A nanobody against epoxyqueuosine reductase

The target was an epoxyqueuosine reductase from Eubacteriales, or possibly one domain of it. The site lay mainly on two helical stretches, where charged side chains surrounded a small hydrophobic patch.

Target sequence: MDDIMKDAYKIADRYEVILKGNIKINGDVNCLVFAHYCEDTLFYKHLFKVSKDILKVNRKSKNNLKEIKELIKISGYKKVWTKGVFSVYGDLRPLAVEAKLGTWGNNGIIENEEYGSNFLISAIFYK

Starting nanobody sequence: QVQLVESGGGLVQAGGTLKLSCAASGSIFSLLTMAWYRQAPGKQRELVASITLSGITRYADSVKGRFTISKDNAENTLYLRMNSLKPEDTAVYYCKAFKTGGGIDYDYWGQGTQVTVSS

The two are predicted to dock like this:
């Protein structure tokens, strides 16, 4: 495991990440995938409002990704980008499966043996 | 704007100890990722140690076990404690602060403090 990935995982633990993994994309992009626990993962459960659980998770996830991005940049990487828990244009589910955070369940939901489907996914990419 | 002022450099015998300080101005000190760099004559500036806003530290292999980076958020000061100094540690040492936000990166550098380690 890369030393920077070990330090990124320490940051993730401080922001209450419950699942984390890494993959290499196309041989040159490092990708770290994170999951935060979220009891209610439905974005529009109550009359087109995002649940308080999702908003709290989003805040923790953004802080996690920001600090890890700063770690990676100060360590000398020039290209770093993130995808948060509201990333509708990028599908993080295949990355989470490849990074071994969970497996495909019914209807394309990602499931983990310990947490079921009660988590939201985010990622950071660097090269 | 963040302004950084290093102090604590000087001449020291091999095996000795120095403590560098970097006083930072600005109300966001506790939100900064910070680092020490050094540049020896004829060499490129290199990362020595870094500390993230939540306190995660990293060290260059050449200084692991000898140097310790720390932050004092109450005093707005970054420190580098250097033990077991070697002649190859001779360099100008620079304090750096890093901030990202709104898609823009901001680097803040100090002016540097000279450390000279004699045999």
């Amino acid at each position: 495991m890369d030393d920077i990935m070990k330090d990124a995982y320490k940051i993730a633990d401080r922001y209450e990440v419950i699942l984390k993994g890494n993959i290499k994309i196309n041989g040159d992009v490092n990708c770290l995938v994170f999951a935060h626990y979220c009891e209610d993962t439905l974005f529009y459960k109550h009359l087109f409002k995002v649940s308080k659980d999702i908003l709290k998770v989003n805040r923790k996830s953004k802080n996690n990704l920001k600090e890890i991005k700063e770690l990676i940049k100060i360590s000398g990487y020039k290209k770093v980008w993130t995808k948060g828990v509201f990333s509708v244009y990028g599908d993080l589910r295949p990355l989470a499966v490849e990074a071994k955070l969970g497996t495909w369940g019914n209807n394309g939901i990602i499931e983990n043996e310990e947490y079921g489907s009660n988590f939201l996914i985010s990622a950071i990419f660097y090269k | 704007q963040v302004q950084l002022v290093e102090s604590g450099g000087g001449l020291v015998q091999a095996g000795g100890t120095l403590k560098l300080s970097c006083a930072a101005s600005g109300s966001i000190f506790s939100l900064l990722t910070m680092a020490w760099y050094r540049q020896a004559p004829g060499k490129q500036r290199e990362l020595v140690a870094s500390i993230t806003l939540s306190g995660i530290t990293r060290y260059a292999d050449s200084v692991k076990g000898r140097f310790t980076i720390s932050k004092d958020n109450a005093e707005n000061t970054l420190y580098l404690r250097m033990n077991s100094l070697k002649p190859e540690d001779t360099a100008v040492y620079y304090c750096k602060a890093f901030k990202t936000g709104g898609g823009i990166d901001y680097d803040y550098w100090g002016q540097g403090t000279q450390v000279t380690v004699s045999s």

Every structure and outcome described here reflects a computed view of the interface, and none was measured in a laboratory.

At the start, the nanobody's CDR2 loop faced target Glu67, Leu71 and the N-terminal helix, while CDR1 and CDR3 met target Glu70, Lys73 and Ile74. Each candidate carried substitutions in the nanobody and was compared with the parent, the best design up to that point.

The first candidate combined Thr52Lys, Leu53Ile and Ile56Glu. Binder Thr52 had hydrogen-bonded to target Glu67 and touched Leu71, binder Leu53 had leaned on the same glutamate, and binder Ile56 had rested against target Asp7, Lys10, Ile11 and Arg14. The modelled interface deteriorated sharply, and the parent was kept. No reliable pose emerged. Losing the threonine hydroxyl or bringing a carboxylate near target Asp7 could have been responsible, but the effects were not separable.

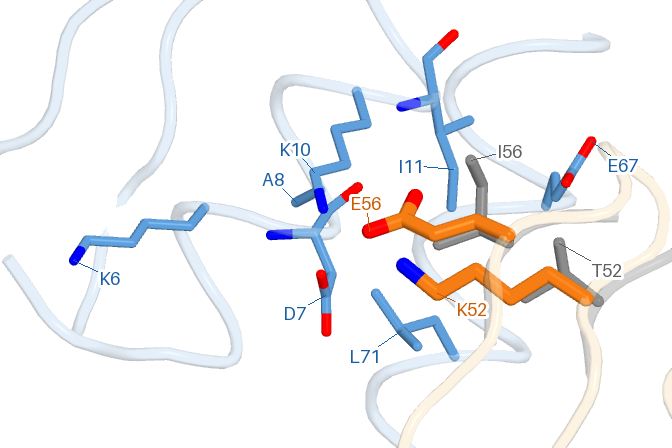
Thr52Lys and Ile56Glu overlaid on the parent's pose, with old side chains gray, new ones orange, and target residues including Asp7, Ile11 and Glu67 blue. Dashes in these pictures mark polar contacts in a single prediction; a bond that most other predictions lack is treated as absent in the text.

Gly55Leu added a side chain in CDR2, where the glycine had only grazed target Glu67. This brought a predicted gain, and the candidate became the parent. The leucine merely brushed target Arg14, while binder Arg58 gained a hydrogen bond to target Ser75 and binder Ile56 lost contact with target Arg14. These contacts do not clearly explain the gain, though replacing a flexible glycine may have steadied the loop.

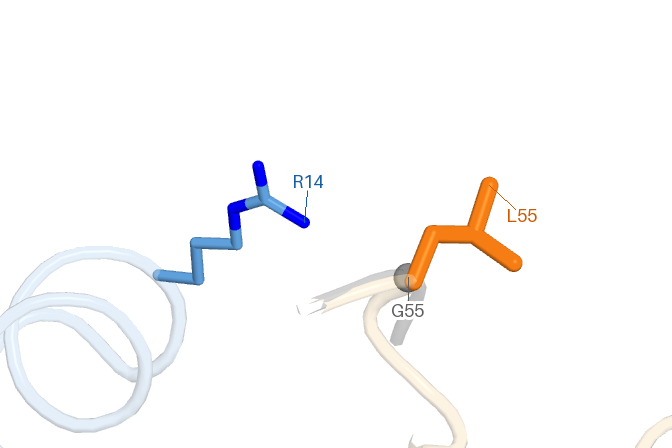
Gly55Leu beside target Arg14.

Phe98Leu replaced a CDR3 ring that, in this parent, lay against target Glu70. The modelled interaction got stronger, and the substitution was carried forward. The leucine reached target Glu70, Lys73 and Ile74. Binder Leu47 and Lys96 now met target Ser75 and Ile74, respectively, and binder Asp105 formed a salt bridge with target Lys69, although hydrogen bonds involving backbone atoms were lost elsewhere. The smaller side chain probably let this face settle closer to the helix.

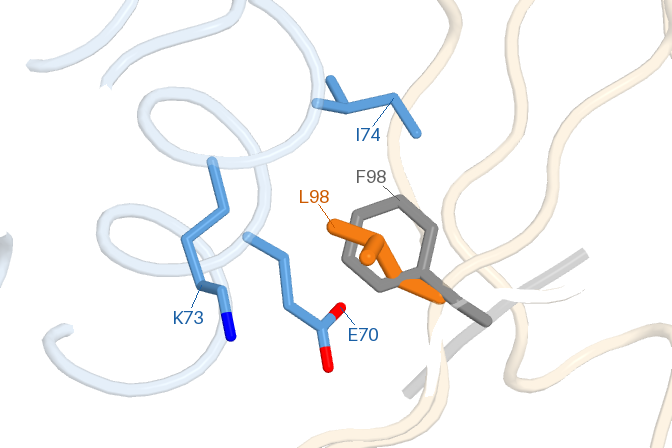
Phe98Leu with target Glu70, Lys73 and Ile74.

Thr33Pro altered a CDR1 residue that had hydrogen-bonded to target Glu70 and touched Ile74. The predicted loss was large, and the parent stayed. The nanobody could no longer be placed with confidence. Proline lacks a hydroxyl and constrains the backbone, and either property might account for this.

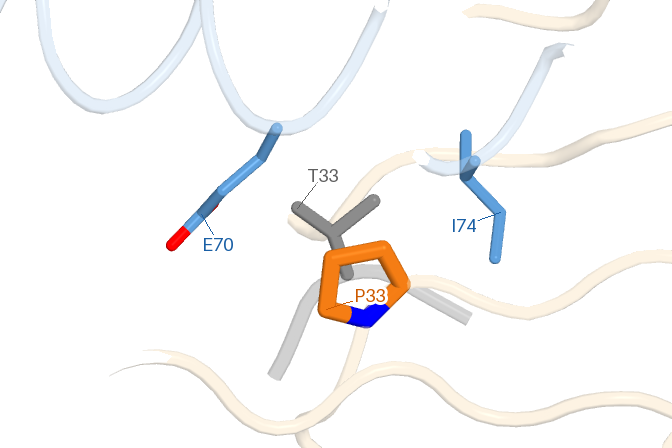
Thr33Pro near target Glu70 and Ile74.

Thr33Ser, Thr52Ile and Thr100Ser came next. Binder Thr33 and Thr100 had hydrogen-bonded to target Glu70, and binder Thr52 to target Glu67. The set was predicted to weaken binding greatly and was dropped. There was no dependable pose to inspect. Both serines retained a hydroxyl, which made the isoleucine a natural suspect, though this candidate did not isolate it.

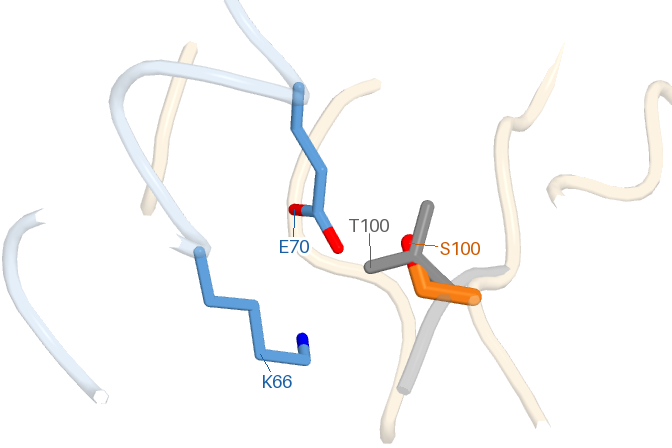
Thr100Ser overlaid on the parent's pose, with target Lys66 and Glu70.

Thr52Ile was then made alone, changing the residue that bonded to target Glu67 and lay against Leu71. The modelled interaction got far weaker, so the parent remained. No settled arrangement was found. Isoleucine is branched like threonine but is larger and has no hydroxyl, suggesting that this position needed a small hydrogen-bonding partner for the glutamate.

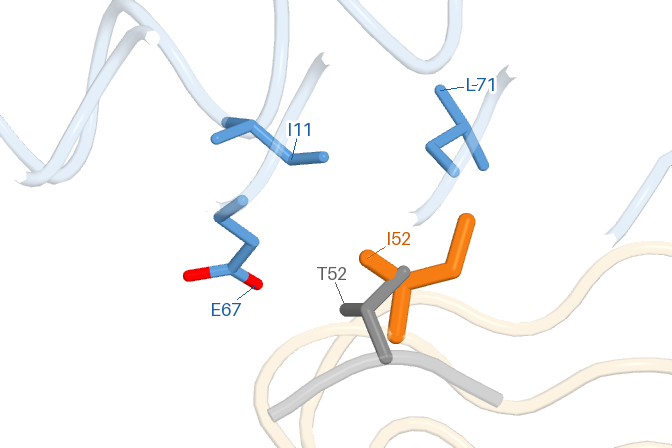
Thr52Ile overlaid on the parent's pose, with target Ile11, Glu67 and Leu71.

Leu98Glu put an acid where the leucine had contacted target Glu70, Lys73 and Ile74. A large predicted loss followed, and the leucine was retained. The variant's placement was uncertain. Pairing with target Lys73 was conceivable, but repulsion from target Glu70 and the cost of burying a charge probably outweighed it.

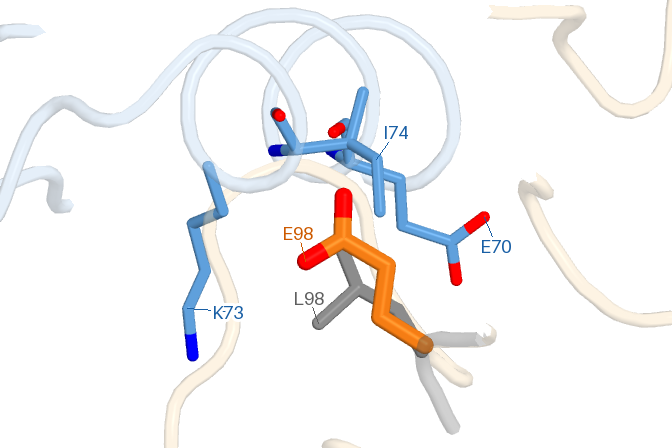
Leu98Glu overlaid on the parent's pose, with target Glu70, Lys73 and Ile74.

Thr100Phe exchanged a CDR3 threonine, which had touched and hydrogen-bonded to target Glu70, for an aromatic residue. The modelled interface deteriorated badly, and the candidate was set aside. It yielded no trustworthy contacts. A rigid, bulky hydrophobic ring may have fitted poorly against this charged part of the site.

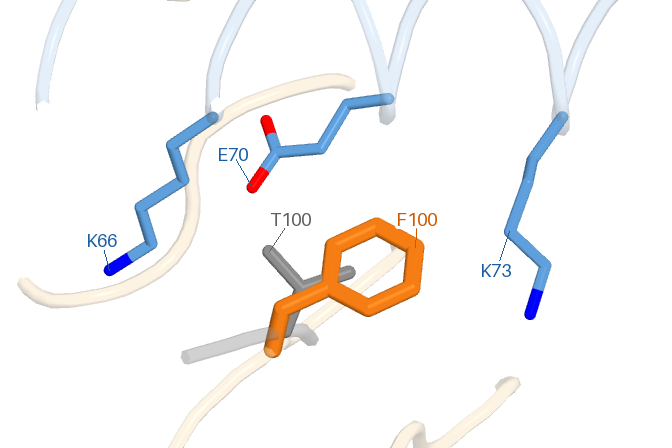
Thr100Phe with target Lys66, Glu70 and Lys73.

Another candidate joined Thr52Ile and Thr100Ser to the reversion Leu55Gly. The threonines had bonded to target Glu67 and Glu70, respectively, while binder Leu55 had no steady partner. Predicted binding was much weaker, and the parent stood. Here a pose was available: binder Ile52 touched target Glu67, Glu70 and Leu71 without a hydrogen bond, and binder Gly55 and Ser100 made no lasting contact. Binder Ser54 also lost its backbone bond to target Glu67. New contacts elsewhere apparently could not make up for the polar ones lost.

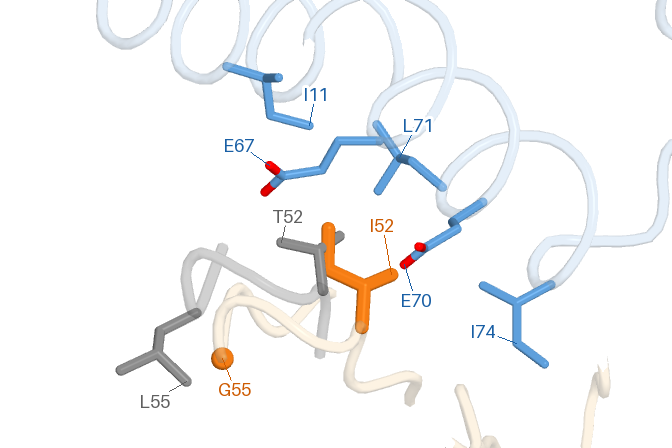
Thr52Ile and Leu55Gly with target Ile11, Glu67, Glu70 and Leu71.

Phe29Ser was next combined with Thr52Ile and Leu55Gly. Of the old residues, only binder Thr52 had consistently engaged the target, at Glu67 and Leu71. The result was a heavy predicted loss, and nothing was carried forward. Binder Ile52 kept both neighbours but lacked the hydrogen bond, and the pose shifted. Binder Thr33 and Ala35 left target Ile74, which binder Arg58 now touched, and binder Leu32 met target Lys66 and Glu70. The missing hydroxyl may have helped hold the nanobody in register.

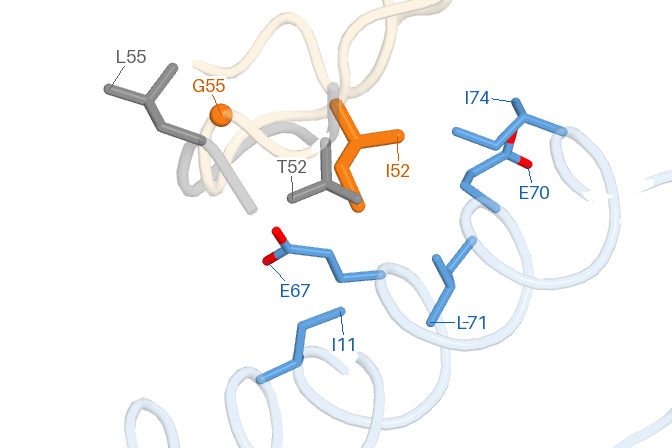
Thr52Ile and Leu55Gly with target Glu67, Glu70, Leu71 and Ile74.

Phe29Ser and Thr52Ile were also tried with Thr33Ser. Binder Phe29 had no regular contact, whereas binder Thr33 and Thr52 had bonded to target Glu70 and Glu67. The modelled interaction weakened severely, leaving the parent in place. No clear pose formed. Since Thr52Ile alone had produced a large loss, little could be learned about either serine.

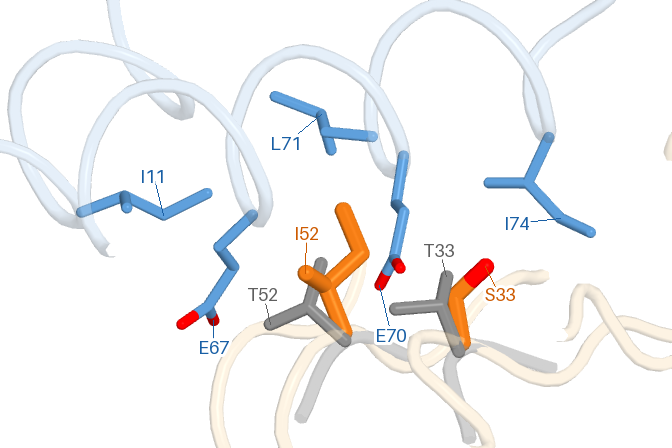
Thr52Ile and Thr33Ser overlaid on the parent's pose, with target Glu67, Glu70 and Ile74.

Leu53Lys, Ser54Tyr and Leu98Trp were made together. Binder Leu53 had touched target Glu67, binder Ser54 had hydrogen-bonded to target Arg14 and Glu67, and binder Leu98 had met target Glu70, Lys73 and Ile74. The modelled interface deteriorated greatly, and the parent was kept. The complex had no reliable geometry. Crowding by either aromatic ring was plausible, and at binder position 98 it would agree with the earlier preference for leucine over phenylalanine.

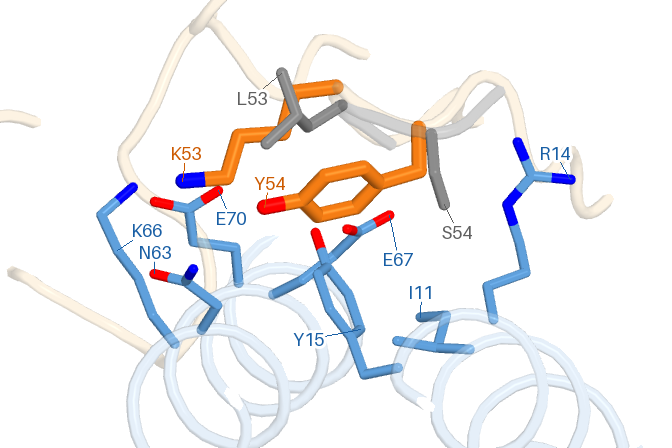
Ser54Tyr and Leu53Lys overlaid on the parent's pose, with target Arg14, Tyr15 and Glu67.

The following candidate carried Ala35Tyr, Ser54Lys and Arg58His. Binder Ala35 had touched target Ile74, and binder Ser54 had linked target Arg14 and Glu67. Binder Arg58 had formed a salt bridge with target Asp7, bonded to Ser75 and lain along Ile4 and Leu71. The predicted loss was steep, and the set was discarded. With no credible pose, the cause remained open, but tyrosine may have overfilled the alanine's space, or lysine may have been repelled by target Arg14.

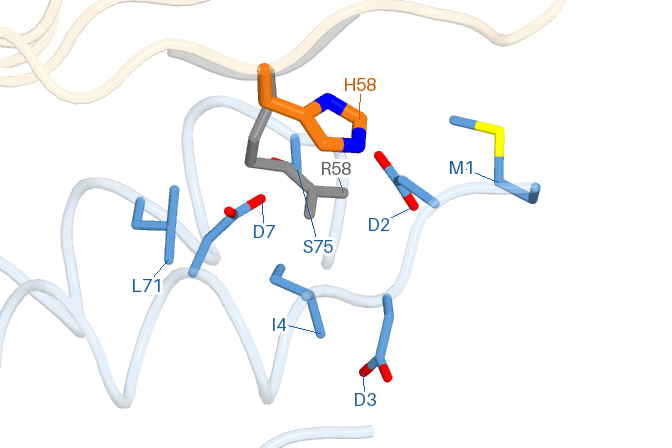
Arg58His overlaid on the parent's pose, with target Ile4, Asp7, Leu71 and Ser75.

Ile56Arg changed a side chain that had nestled against target Asp7, Lys10 and Ile11. It was predicted to weaken binding markedly, so the isoleucine stayed. The new contacts could not be established. Although arginine might have paired with target Asp7, it also approached the positive target Lys10 and Arg14, and a compact hydrophobic group probably suited target Ile11 better.

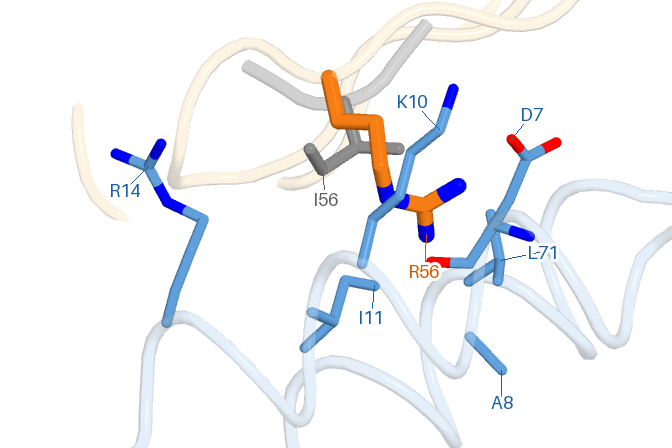
Ile56Arg overlaid on the parent's pose, with target Asp7, Lys10, Ile11 and Arg14.

Leu53Lys and Arg58His were then combined with Thr100Gln. Binder Leu53 had touched target Glu67, binder Arg58 had engaged target Ile4, Asp7, Leu71 and Ser75, and binder Thr100 had bonded to target Glu70. The modelled interface improved, and this candidate became the parent. The lysine lay against target Glu67 without a salt bridge, the histidine hydrogen-bonded to target Asp7 and touched Asp3 and Ile4, and the glutamine contacted target Glu70 without a hydrogen bond.

Elsewhere, binder Tyr37 and Ser50 gained hydrogen bonds to the target's Gly76 backbone and Ser75, respectively, and binder Ile56 regained target Arg14, while binder Ser50 and Leu98 lost some packing. A modest resettling may explain the gain, but no single substitution could be credited. The result did suggest that the earlier losses involving Leu53Lys or Arg58His owed more to their companion substitutions.

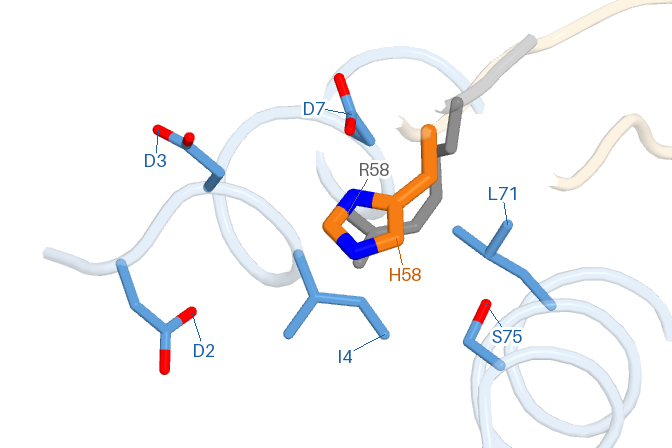
Arg58His with target Asp3, Ile4, Asp7 and Ser75.

Thr33Arg, Ser50Asp and Thr52Pro replaced residues that had hydrogen-bonded to target Glu70, Ser75 and Glu67, respectively. The modelled interaction got much weaker, and the parent was retained. No convincing pose remained. Exchanging small hydroxyl-bearing residues for charges and a proline probably disturbed both fit and hydrogen bonding.

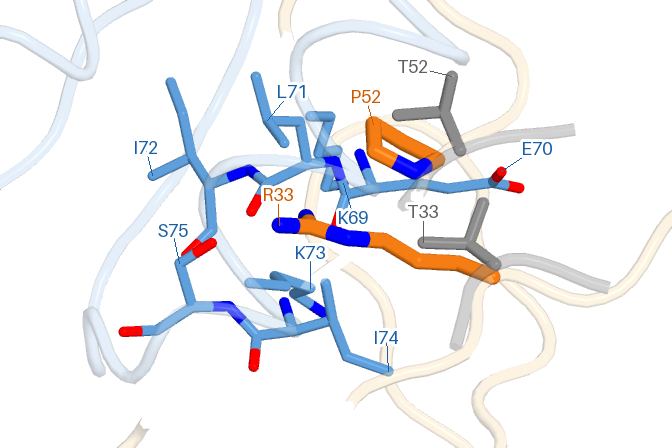
Thr33Arg and Thr52Pro overlaid on the parent's pose, with target Glu70, Leu71, Ile74 and Ser75.

The best design overall carried Leu53Lys, Gly55Leu, Arg58His, Phe98Leu and Thr100Gln. It showed a large predicted gain over the start, with a confidently modelled interface.

Final nanobody sequence: QVQLVESGGGLVQAGGTLKLSCAASGSIFSLLTMAWYRQAPGKQRELVASITKSLITHYADSVKGRFTISKDNAENTLYLRMNSLKPEDTAVYYCKALKQGGGIDYDYWGQGTQVTVSS

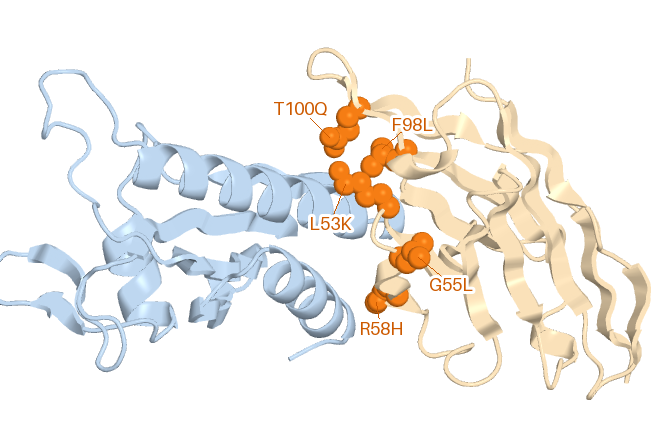
The whole final complex, with the target pale blue, the nanobody pale orange, and side chains that differ from the start as orange spheres.

Against this target, the predictions favor small hydroxyl-bearing residues facing the helical glutamates: binder Thr33 at target Glu70, and binder Thr52 and Ser54 at target Glu67. The evidence was clearest for Thr52, whereas Ser54 was never changed alone. They also favor compact hydrophobic residues, with binder Ile56 against target Ile11, binder Ala35 against target Ile74, and binder Leu98 beside target Glu70. Leucine was preferred to glycine at binder position 55 despite making little contact.

Around this core, binder Tyr37 and Ser50 supplied hydrogen bonds at the end of the helix, and binder Lys64 and Asp105 paired with target Asp3 and Lys73. Binder positions 53, 58 and 100 accepted lysine, histidine and glutamine as a set. In the binder, the predictions argue against losing the hydroxyl at 52, placing proline at 33, introducing arginine at 56 or glutamate at 98, and using bulky aromatic rings at 98 or 100.